# Changes to a nanobody designed against a Termititenax Smr domain protein

The target was a putative Smr domain-containing protein from Termititenax: MLKIKRFDLHPYRPTVDEALVLVEQALLSAKRRGCKAVKIIHGCGKIRAELPEFLRGRYKFCAGDKFELFAEEGRAILTACPELAKDRDFNKYNAGITVVAL

The starting nanobody, numbered sequentially rather than by an antibody scheme, was: QVQLQESGGGSVQAGGSLTLSCAASGYTGRINFWGWFRQAPGKENEGVAAILIAVDYITYADSVKGRFTISRDNAKDTVYLRMNSLKPEDTAIYYCASIFIDPRGGDYYLYWGQGTQVTVSS

Co-folded model of the target and the binder:
């Protein structure tokens, strides 16, 4: 079973509202399949700007540029899912992704 | 009550070495994270070195790689920071931080020590 699911929004060319629907569907599907986390690939535009508010209060998450042990968000996500320390984007400050713990 | 106690700070000439220690006591559960952070006068707190215990992952700030070594002694609930080739830029208050995971509910708590001063003279 995959512990970390990758979900790339770019092939869909979504509007912000479409992206949020796709993200919700991907998170619910991954949770039902028993995944531990989802890495959402969204780029550095409006989706990145809007995604935190959509996730806040619903999921523990970490922006890609905070995906490291010296940031509070990074420590929280890695405490929830330590296997994320093996992800190739860990410590890479990739602002085009968001990591969500399930 | 949980306590983190740093020791080993002091004054040293540039090029010298110091080893910091941080001992944890008064906690329940298990330690999942050790971190060393520092704050120089007029600057923000910055990460120096850390261990994520569950996957045995160790990381360092770029500015200290090759000079500093983090290690731990599980039997003593202690983390260490060995600092070699010290520079005046390393002058700061050094803080230990730890995350304890509650054995009953899986909740976790972050705690900080009081800090220990390191001063490096040129």
């Amino acid at each position: 079973m995959l512990k970390i699911k990758r979900f790339d929004l770019h092939p869909y060319r979504p509007t912000v509202d479409e992206a949020l629907v796709l993200v919700e569907q991907a998170l619910l599907s991954a949770k039902r399949r028993g995944c531990k986390a989802v890495k959402i690939i969204h780029g550095c535009g409006k989706i990145r700007a809007e995604l935190p508010e959509f996730l806040r209060g619903r999921y523990k998450f970490c922006a890609g540029d905070k995906f490291e042990l010296f940031a509070e968000e990074g420590r929280a996500i890695l405490t929830a899912c330590p296997e994320l320390a093996k992800d190739r984007d860990f410590n890479k400050y990739n602002a085009g992704i968001t990591v969500v713990a399930l | 009550q949980v306590q983190l106690q740093e020791s080993g700070g002091g004054s040293v000439q540039a090029g010298g070495s110091l080893t910091l220690s941080c001992a944890a006591s008064g906690y329940t559960g298990r330690i999942n994270f050790w971190g060393w952070f520092r704050q120089a006068p007029g600057k923000e707190n910055e990460g120096v070195a850390a261990i994520l215990i569950a996957v045995d992952y160790i990381t360092y700030a770029d500015s200290v790689k090759g000079r500093f070594t983090i290690s731990r002694d599980n039997a003593k609930d202690t983390v260490y920071l060995r600092m070699n080739s010290l520079k005046p830029e390393d002058t700061a208050i050094y803080y230990c931080a730890s995350i304890f995971i509650d054995p009953r509910g899986g909740d976790y708590y972050l705690y900080w020590g009081q800090g220990t001063q390191v001063t490096v003279s040129s």

All structures and binding outcomes here were computer predictions, and none was measured.

Round 1. F33D put aspartate in CDR1 in place of a phenylalanine that rested against target L69 and R75. The variant underperformed the starting design by a wide margin in silico, and no reliable binding pose emerged. A short, charged side chain was probably a poor substitute for a ring beside the target's leucine, even with an arginine nearby.

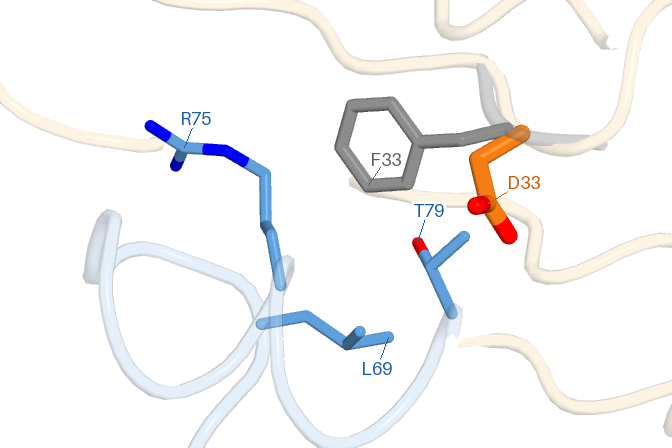
F33D laid onto the parent's pose, with the old side chain gray, the new one orange, and target L69, R75 and T79 blue. Here and below, any dashes link polar atoms that lie close in one sampled model; the description keeps to bonds found in a majority of the models.

Round 2. F33V exchanged the same ring, and its contacts with target L69 and R75, for a small branched hydrocarbon. The predicted effect was strongly negative, and the nanobody could not be placed with confidence. Hydrophobicity alone seemed insufficient, perhaps because valine filled too little space.

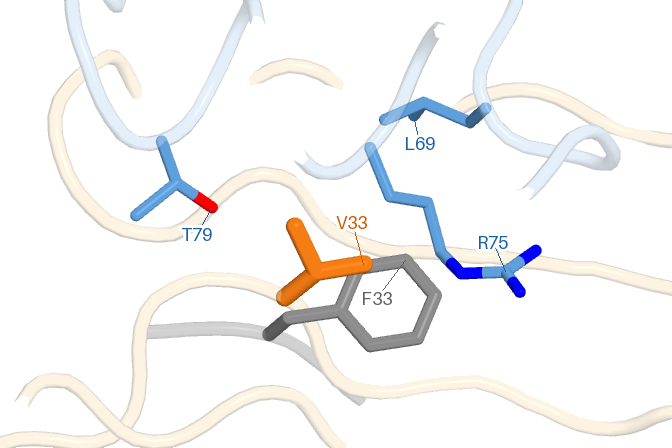
F33V with target L69, R75 and T79.

Round 3. T59Y enlarged a CDR2 threonine that lay against target L69 and F70. The change was expected to hurt. The pose became uncertain, so no new contacts could be assigned, but tyrosine may have been too bulky for this spot.

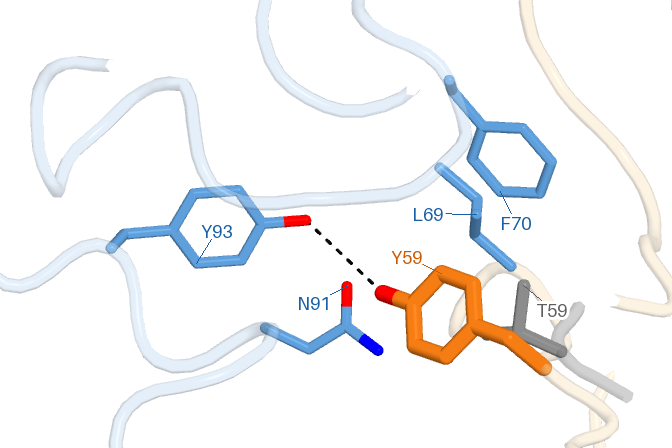
T59Y with target L69, F70, N91 and Y93.

Round 4. F33I placed isoleucine where the parent's phenylalanine met target L69 and R75. The predicted effect was neutral, and the starting design remained the parent. Isoleucine kept both contacts, while binder N32 gained a hydrogen bond to target T79. An aromatic ring was apparently dispensable if enough nonpolar bulk remained, and isoleucine has one more carbon than valine.

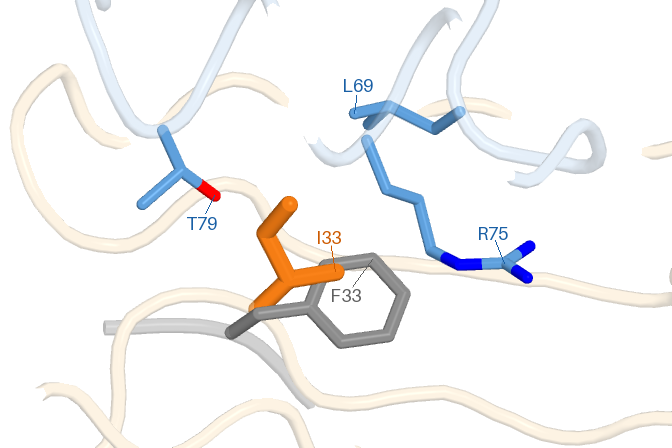
F33I with target L69, R75 and T79.

Round 5. D102P introduced proline at a CDR3 aspartate that had no stable contact with the target. The variant outperformed the parent in silico and replaced it. Proline made no lasting contact either, but binder L52 now reached target L69, and binder L110 reached target R75. Because proline restricts the backbone, it may have favored a useful loop shape, although removal of the charge could also have mattered.

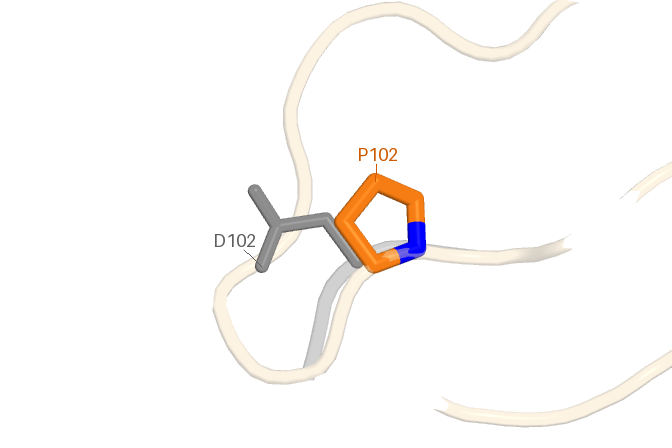
D102P, with no target residue close enough to draw.

Round 6. Y57W altered a CDR2 tyrosine that touched target L69, A85 and F90 and hydrogen-bonded to target N91. The predicted effect was negative. Tryptophan retained target A85 and F90 but lost the L69 contact and the hydrogen bond. Tyrosine probably suited this site because it offered a ring to the nonpolar residues and a hydroxyl to the neighboring amide.

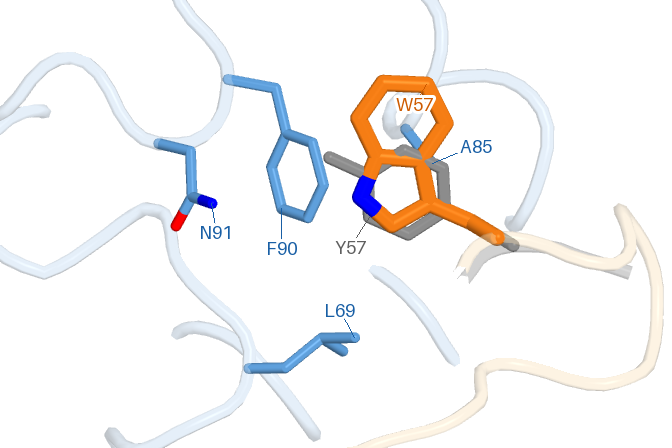
Y57W with target L69, A85, F90 and N91.

Round 7. R30K swapped one positive side chain for another at a CDR1 position with no consistent target contact. The variant matched the parent in silico and was not kept. Lysine also stayed clear of the target, which likely explained the indifference, although binder N32 gained a hydrogen bond to target T79.

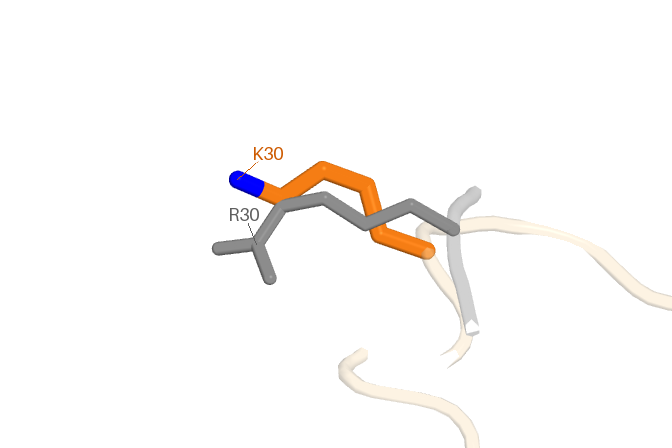
R30K, with no target residue close enough to draw.

Round 8. I99R put a positive charge in place of a CDR3 isoleucine that leaned on target R75. The change was expected to hurt. The new arginine formed a salt bridge with target E72 but sat near the like charge of R75. Elsewhere, binder N32 gained a hydrogen bond to target T79, and binder L52 lost target P82. Repulsion and lost packing plausibly outweighed the polar gains.

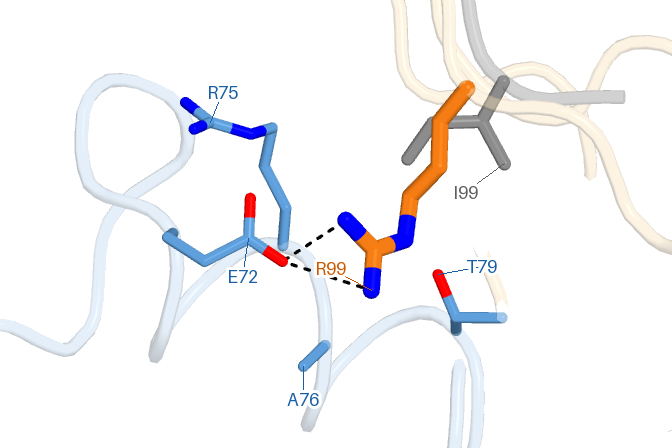
I99R with target E72, R75, A76 and T79.

Round 9. F33G removed the side chain that lay against target L69 and R75. This variant badly underperformed in silico and had no dependable pose. Glycine presumably left a hollow where the ring had supported the interface.

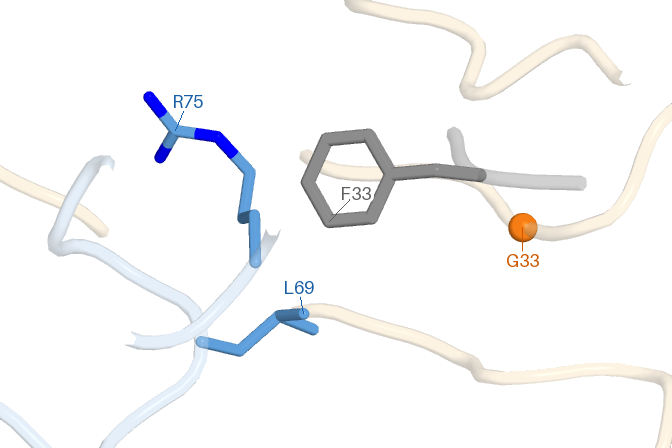
F33G with target L69 and R75.

Round 10. F33T substituted threonine for the phenylalanine contacting target L69 and R75. The predicted effect was large and negative, with the binding arrangement left unresolved. Threonine is about the size of valine and more polar, so it too probably supplied insufficient nonpolar surface.

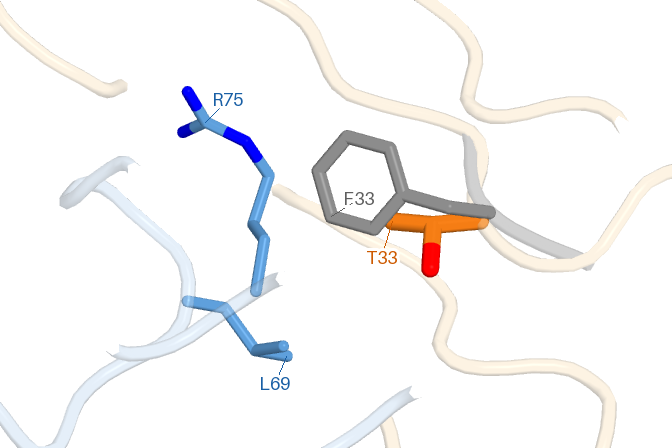
F33T laid onto the parent's pose, with target L69 and R75.

Round 11. N32E lengthened and charged a CDR1 residue that only grazed target T79. The change was expected to make little difference, and the parent stayed. Glutamate settled against T79, and binder Y108 gained a hydrogen bond to the backbone of target A80. These added contacts did not translate into a predicted advantage.

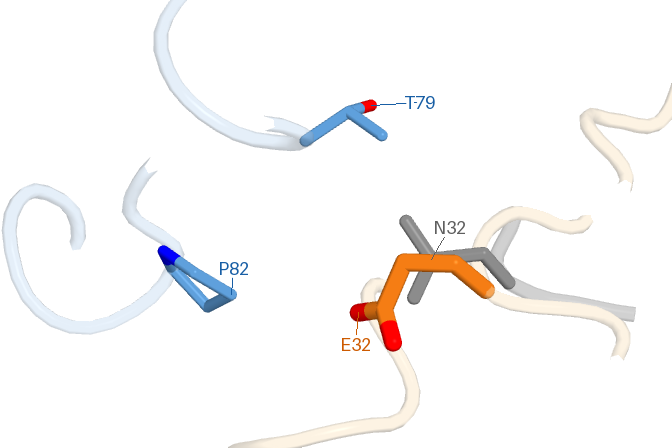
N32E with target T79 and P82.

Round 12. L110A shortened a CDR3 leucine that touched target R75. The predicted effect was positive, and the change was carried forward with D102P. Alanine had no persistent target contact, but binder N32 hydrogen-bonded to target T79 and binder I101 packed against it. Meanwhile, binder L52 lost target P82 and binder Y57 lost target A85. The smaller residue may have let the loops settle toward T79, though this mixed exchange gave no clear explanation.

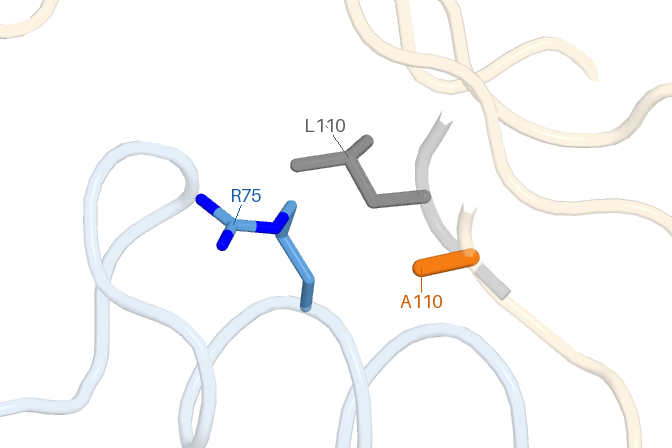
L110A with target R75.

Round 13. N32Y replaced the asparagine, now hydrogen-bonded to target T79, with a large aromatic residue. The change was expected to hurt severely. Yet tyrosine touched target T79 and P82 and formed a hydrogen bond to the backbone of target L78. The contacts did not explain the loss, although accommodating the ring may have strained the surrounding fit.

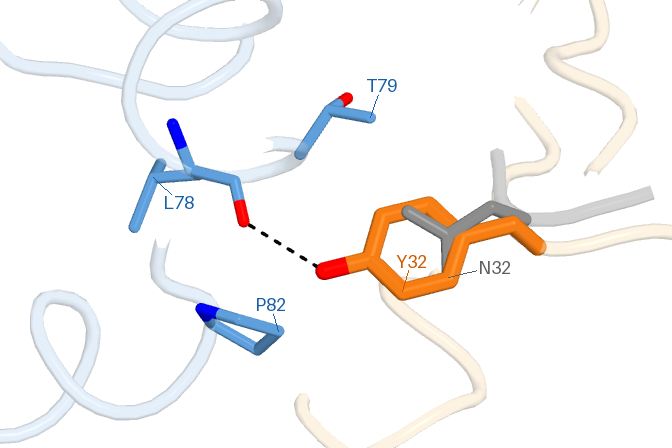
N32Y with target L78, T79 and P82.

Round 14. N32G removed the side chain of that same asparagine, the hydrogen-bond partner of target T79. The variant greatly outperformed the parent in silico and became the new parent. Glycine only brushed T79, but binder L52 gained contacts with target T79 and P82. Extra room or backbone freedom may have let CDR2 pack more closely. That reading fitted the series, in which glutamate had been tolerated and bulky tyrosine strongly disfavored.

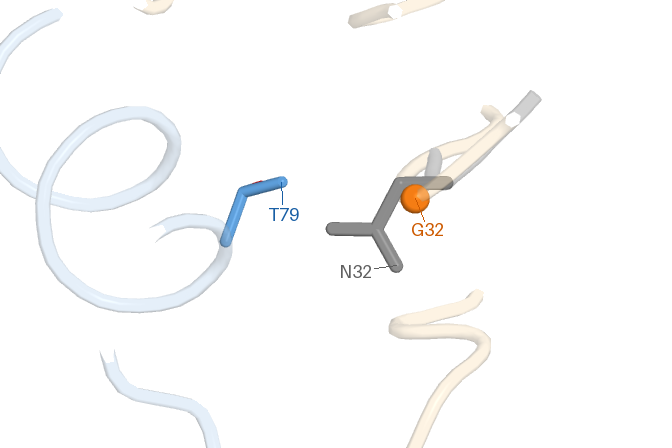
N32G with target T79.

Round 15. F33V was tried on the parent carrying N32G, D102P and L110A, where the phenylalanine still met target L69 and R75. The predicted effect was negative. Valine kept both contacts, and binder framework residue F37 reached target R75, but binder L52, V55 and Y108 lost target T79, P82 and A76, respectively. The nanobody may have shifted to compensate for the shorter side chain. The penalty was milder than in round 2, suggesting that the surrounding sequence cushioned it.

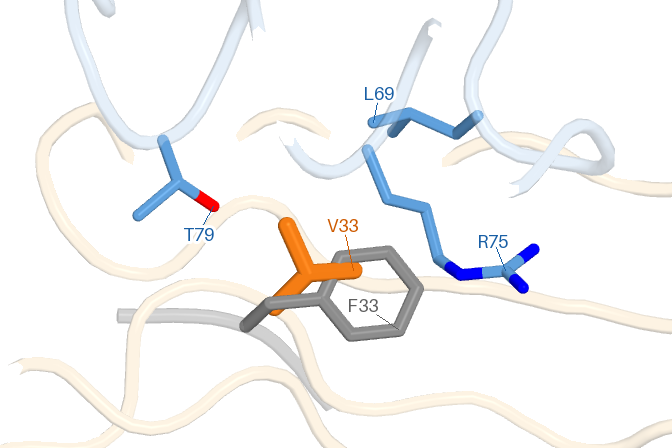
F33V with target L69, R75 and T79.

Round 16. I99Y installed a ring in place of the isoleucine, which now touched target R75 and T79. The variant underperformed in silico. Tyrosine preserved those contacts and added target A76, but binder Y108 lost A76 and binder L52 lost target T79. Like arginine before it, the larger residue seemed to gain its own contacts at the expense of other packing.

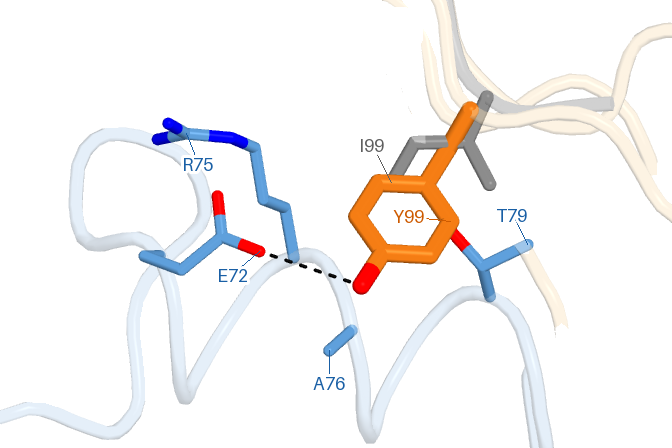
I99Y with target E72, R75, A76 and T79.

Round 17. Y108F removed the hydroxyl from a CDR3 tyrosine lying across target K60, A76, T79 and A80. The prediction was essentially unchanged, and the parent was retained. Phenylalanine kept only T79 and A80, while binder F37 gained target R75 and binder L52 lost target T79. The ring's packing on the target helix probably mattered more than the hydroxyl.

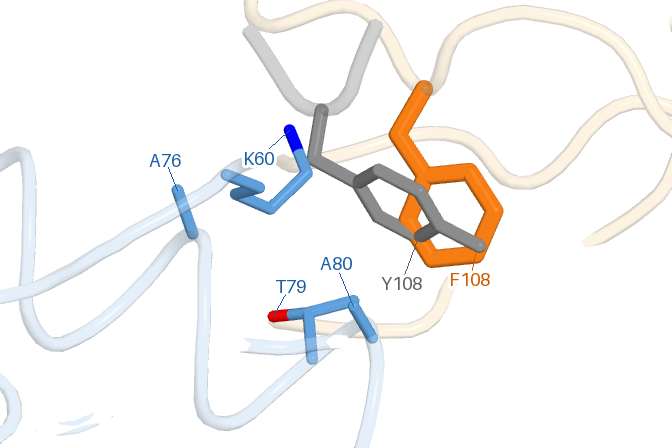
Y108F with target K60, A76, T79 and A80.

Round 18. F33Y added a hydroxyl to the ring beside target L69 and R75. The variant ran level with the parent in silico and was not adopted. Tyrosine kept both contacts and hydrogen-bonded to the backbone of target L69, but binder A50, L52 and Y108 lost target L69, T79 and A76, respectively. It appeared to supply the necessary bulk, with the new bond perhaps offsetting the lost packing.

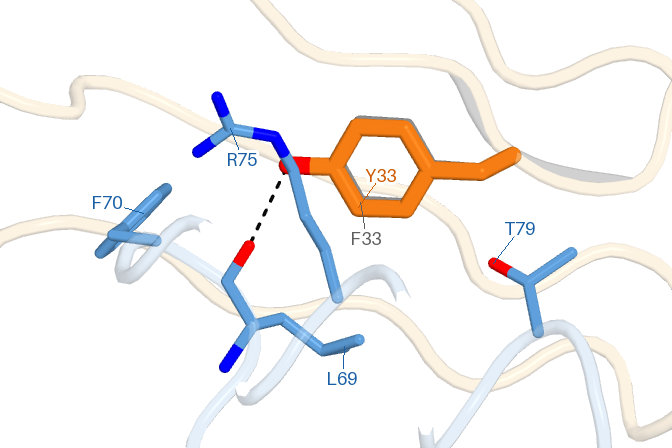
F33Y with target L69, F70, R75 and T79.

Round 19. A110D placed a negative charge where alanine scarcely reached target R75. The change was expected neither to help nor to hurt, so alanine stayed. Aspartate packed against R75 and formed a salt bridge with it, but also approached the negative charge of target E72. Attraction and repulsion may have roughly cancelled.

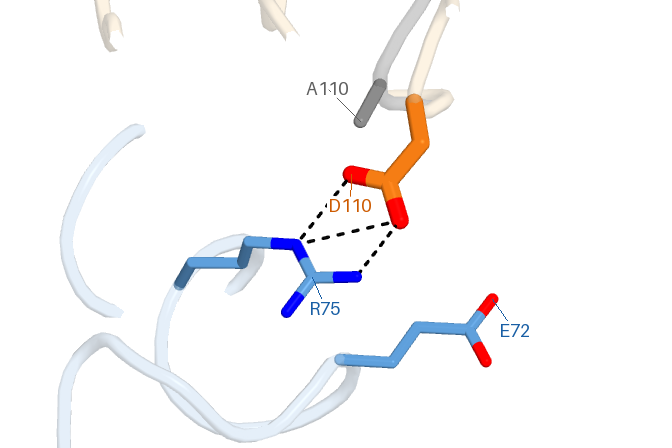
A110D with target E72 and R75.

The best design, from round 14, combined N32G, D102P and L110A. It far outperformed the starting nanobody in silico, and its interface was predicted with confidence.

Its sequence was: QVQLQESGGGSVQAGGSLTLSCAASGYTGRIGFWGWFRQAPGKENEGVAAILIAVDYITYADSVKGRFTISRDNAKDTVYLRMNSLKPEDTAIYYCASIFIPPRGGDYYAYWGQGTQVTVSS

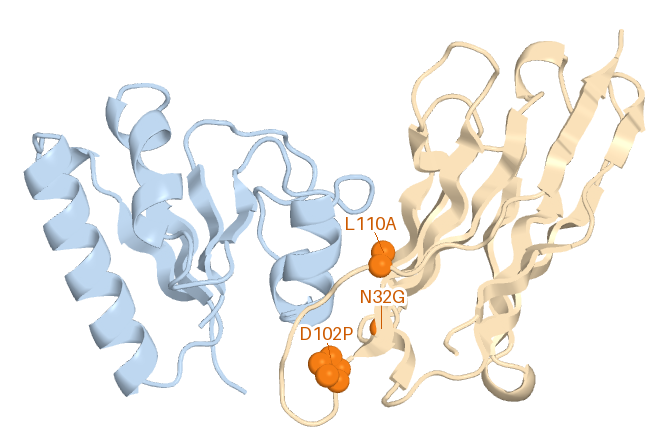
The final complex, with the target pale blue, the binder pale orange, and the changes N32G, D102P and L110A as orange spheres.

The predictions favored a largely nonpolar binding surface. Binder F33, F37, A50 and T59 covered the target loop at L69 and F70. Binder L52 linked target L69 to the helical residues L78, T79 and P82, with binder A54 and V55 also meeting P82. In CDR3, I99, I101 and Y108 covered the target helix from R75 to A80.

Within the binder, position 33 called for substantial hydrophobic bulk, supplied by phenylalanine, isoleucine or tyrosine. Among the residues tried, the predictions preferred tyrosine at 57 for its packing and its hydrogen bond to target N91, threonine at 59 and isoleucine at 99, while either tyrosine or phenylalanine served at 108. The gains came from glycine at 32, proline at 102 and alanine at 110, which hardly touched the target and probably helped other residues fit. The predictions argued against small side chains at 33 and bulky replacements at 32, 57, 59 and 99. They also gave no reward for new charges near target E72 and R75, where a salt bridge to one brought a like charge close to the other.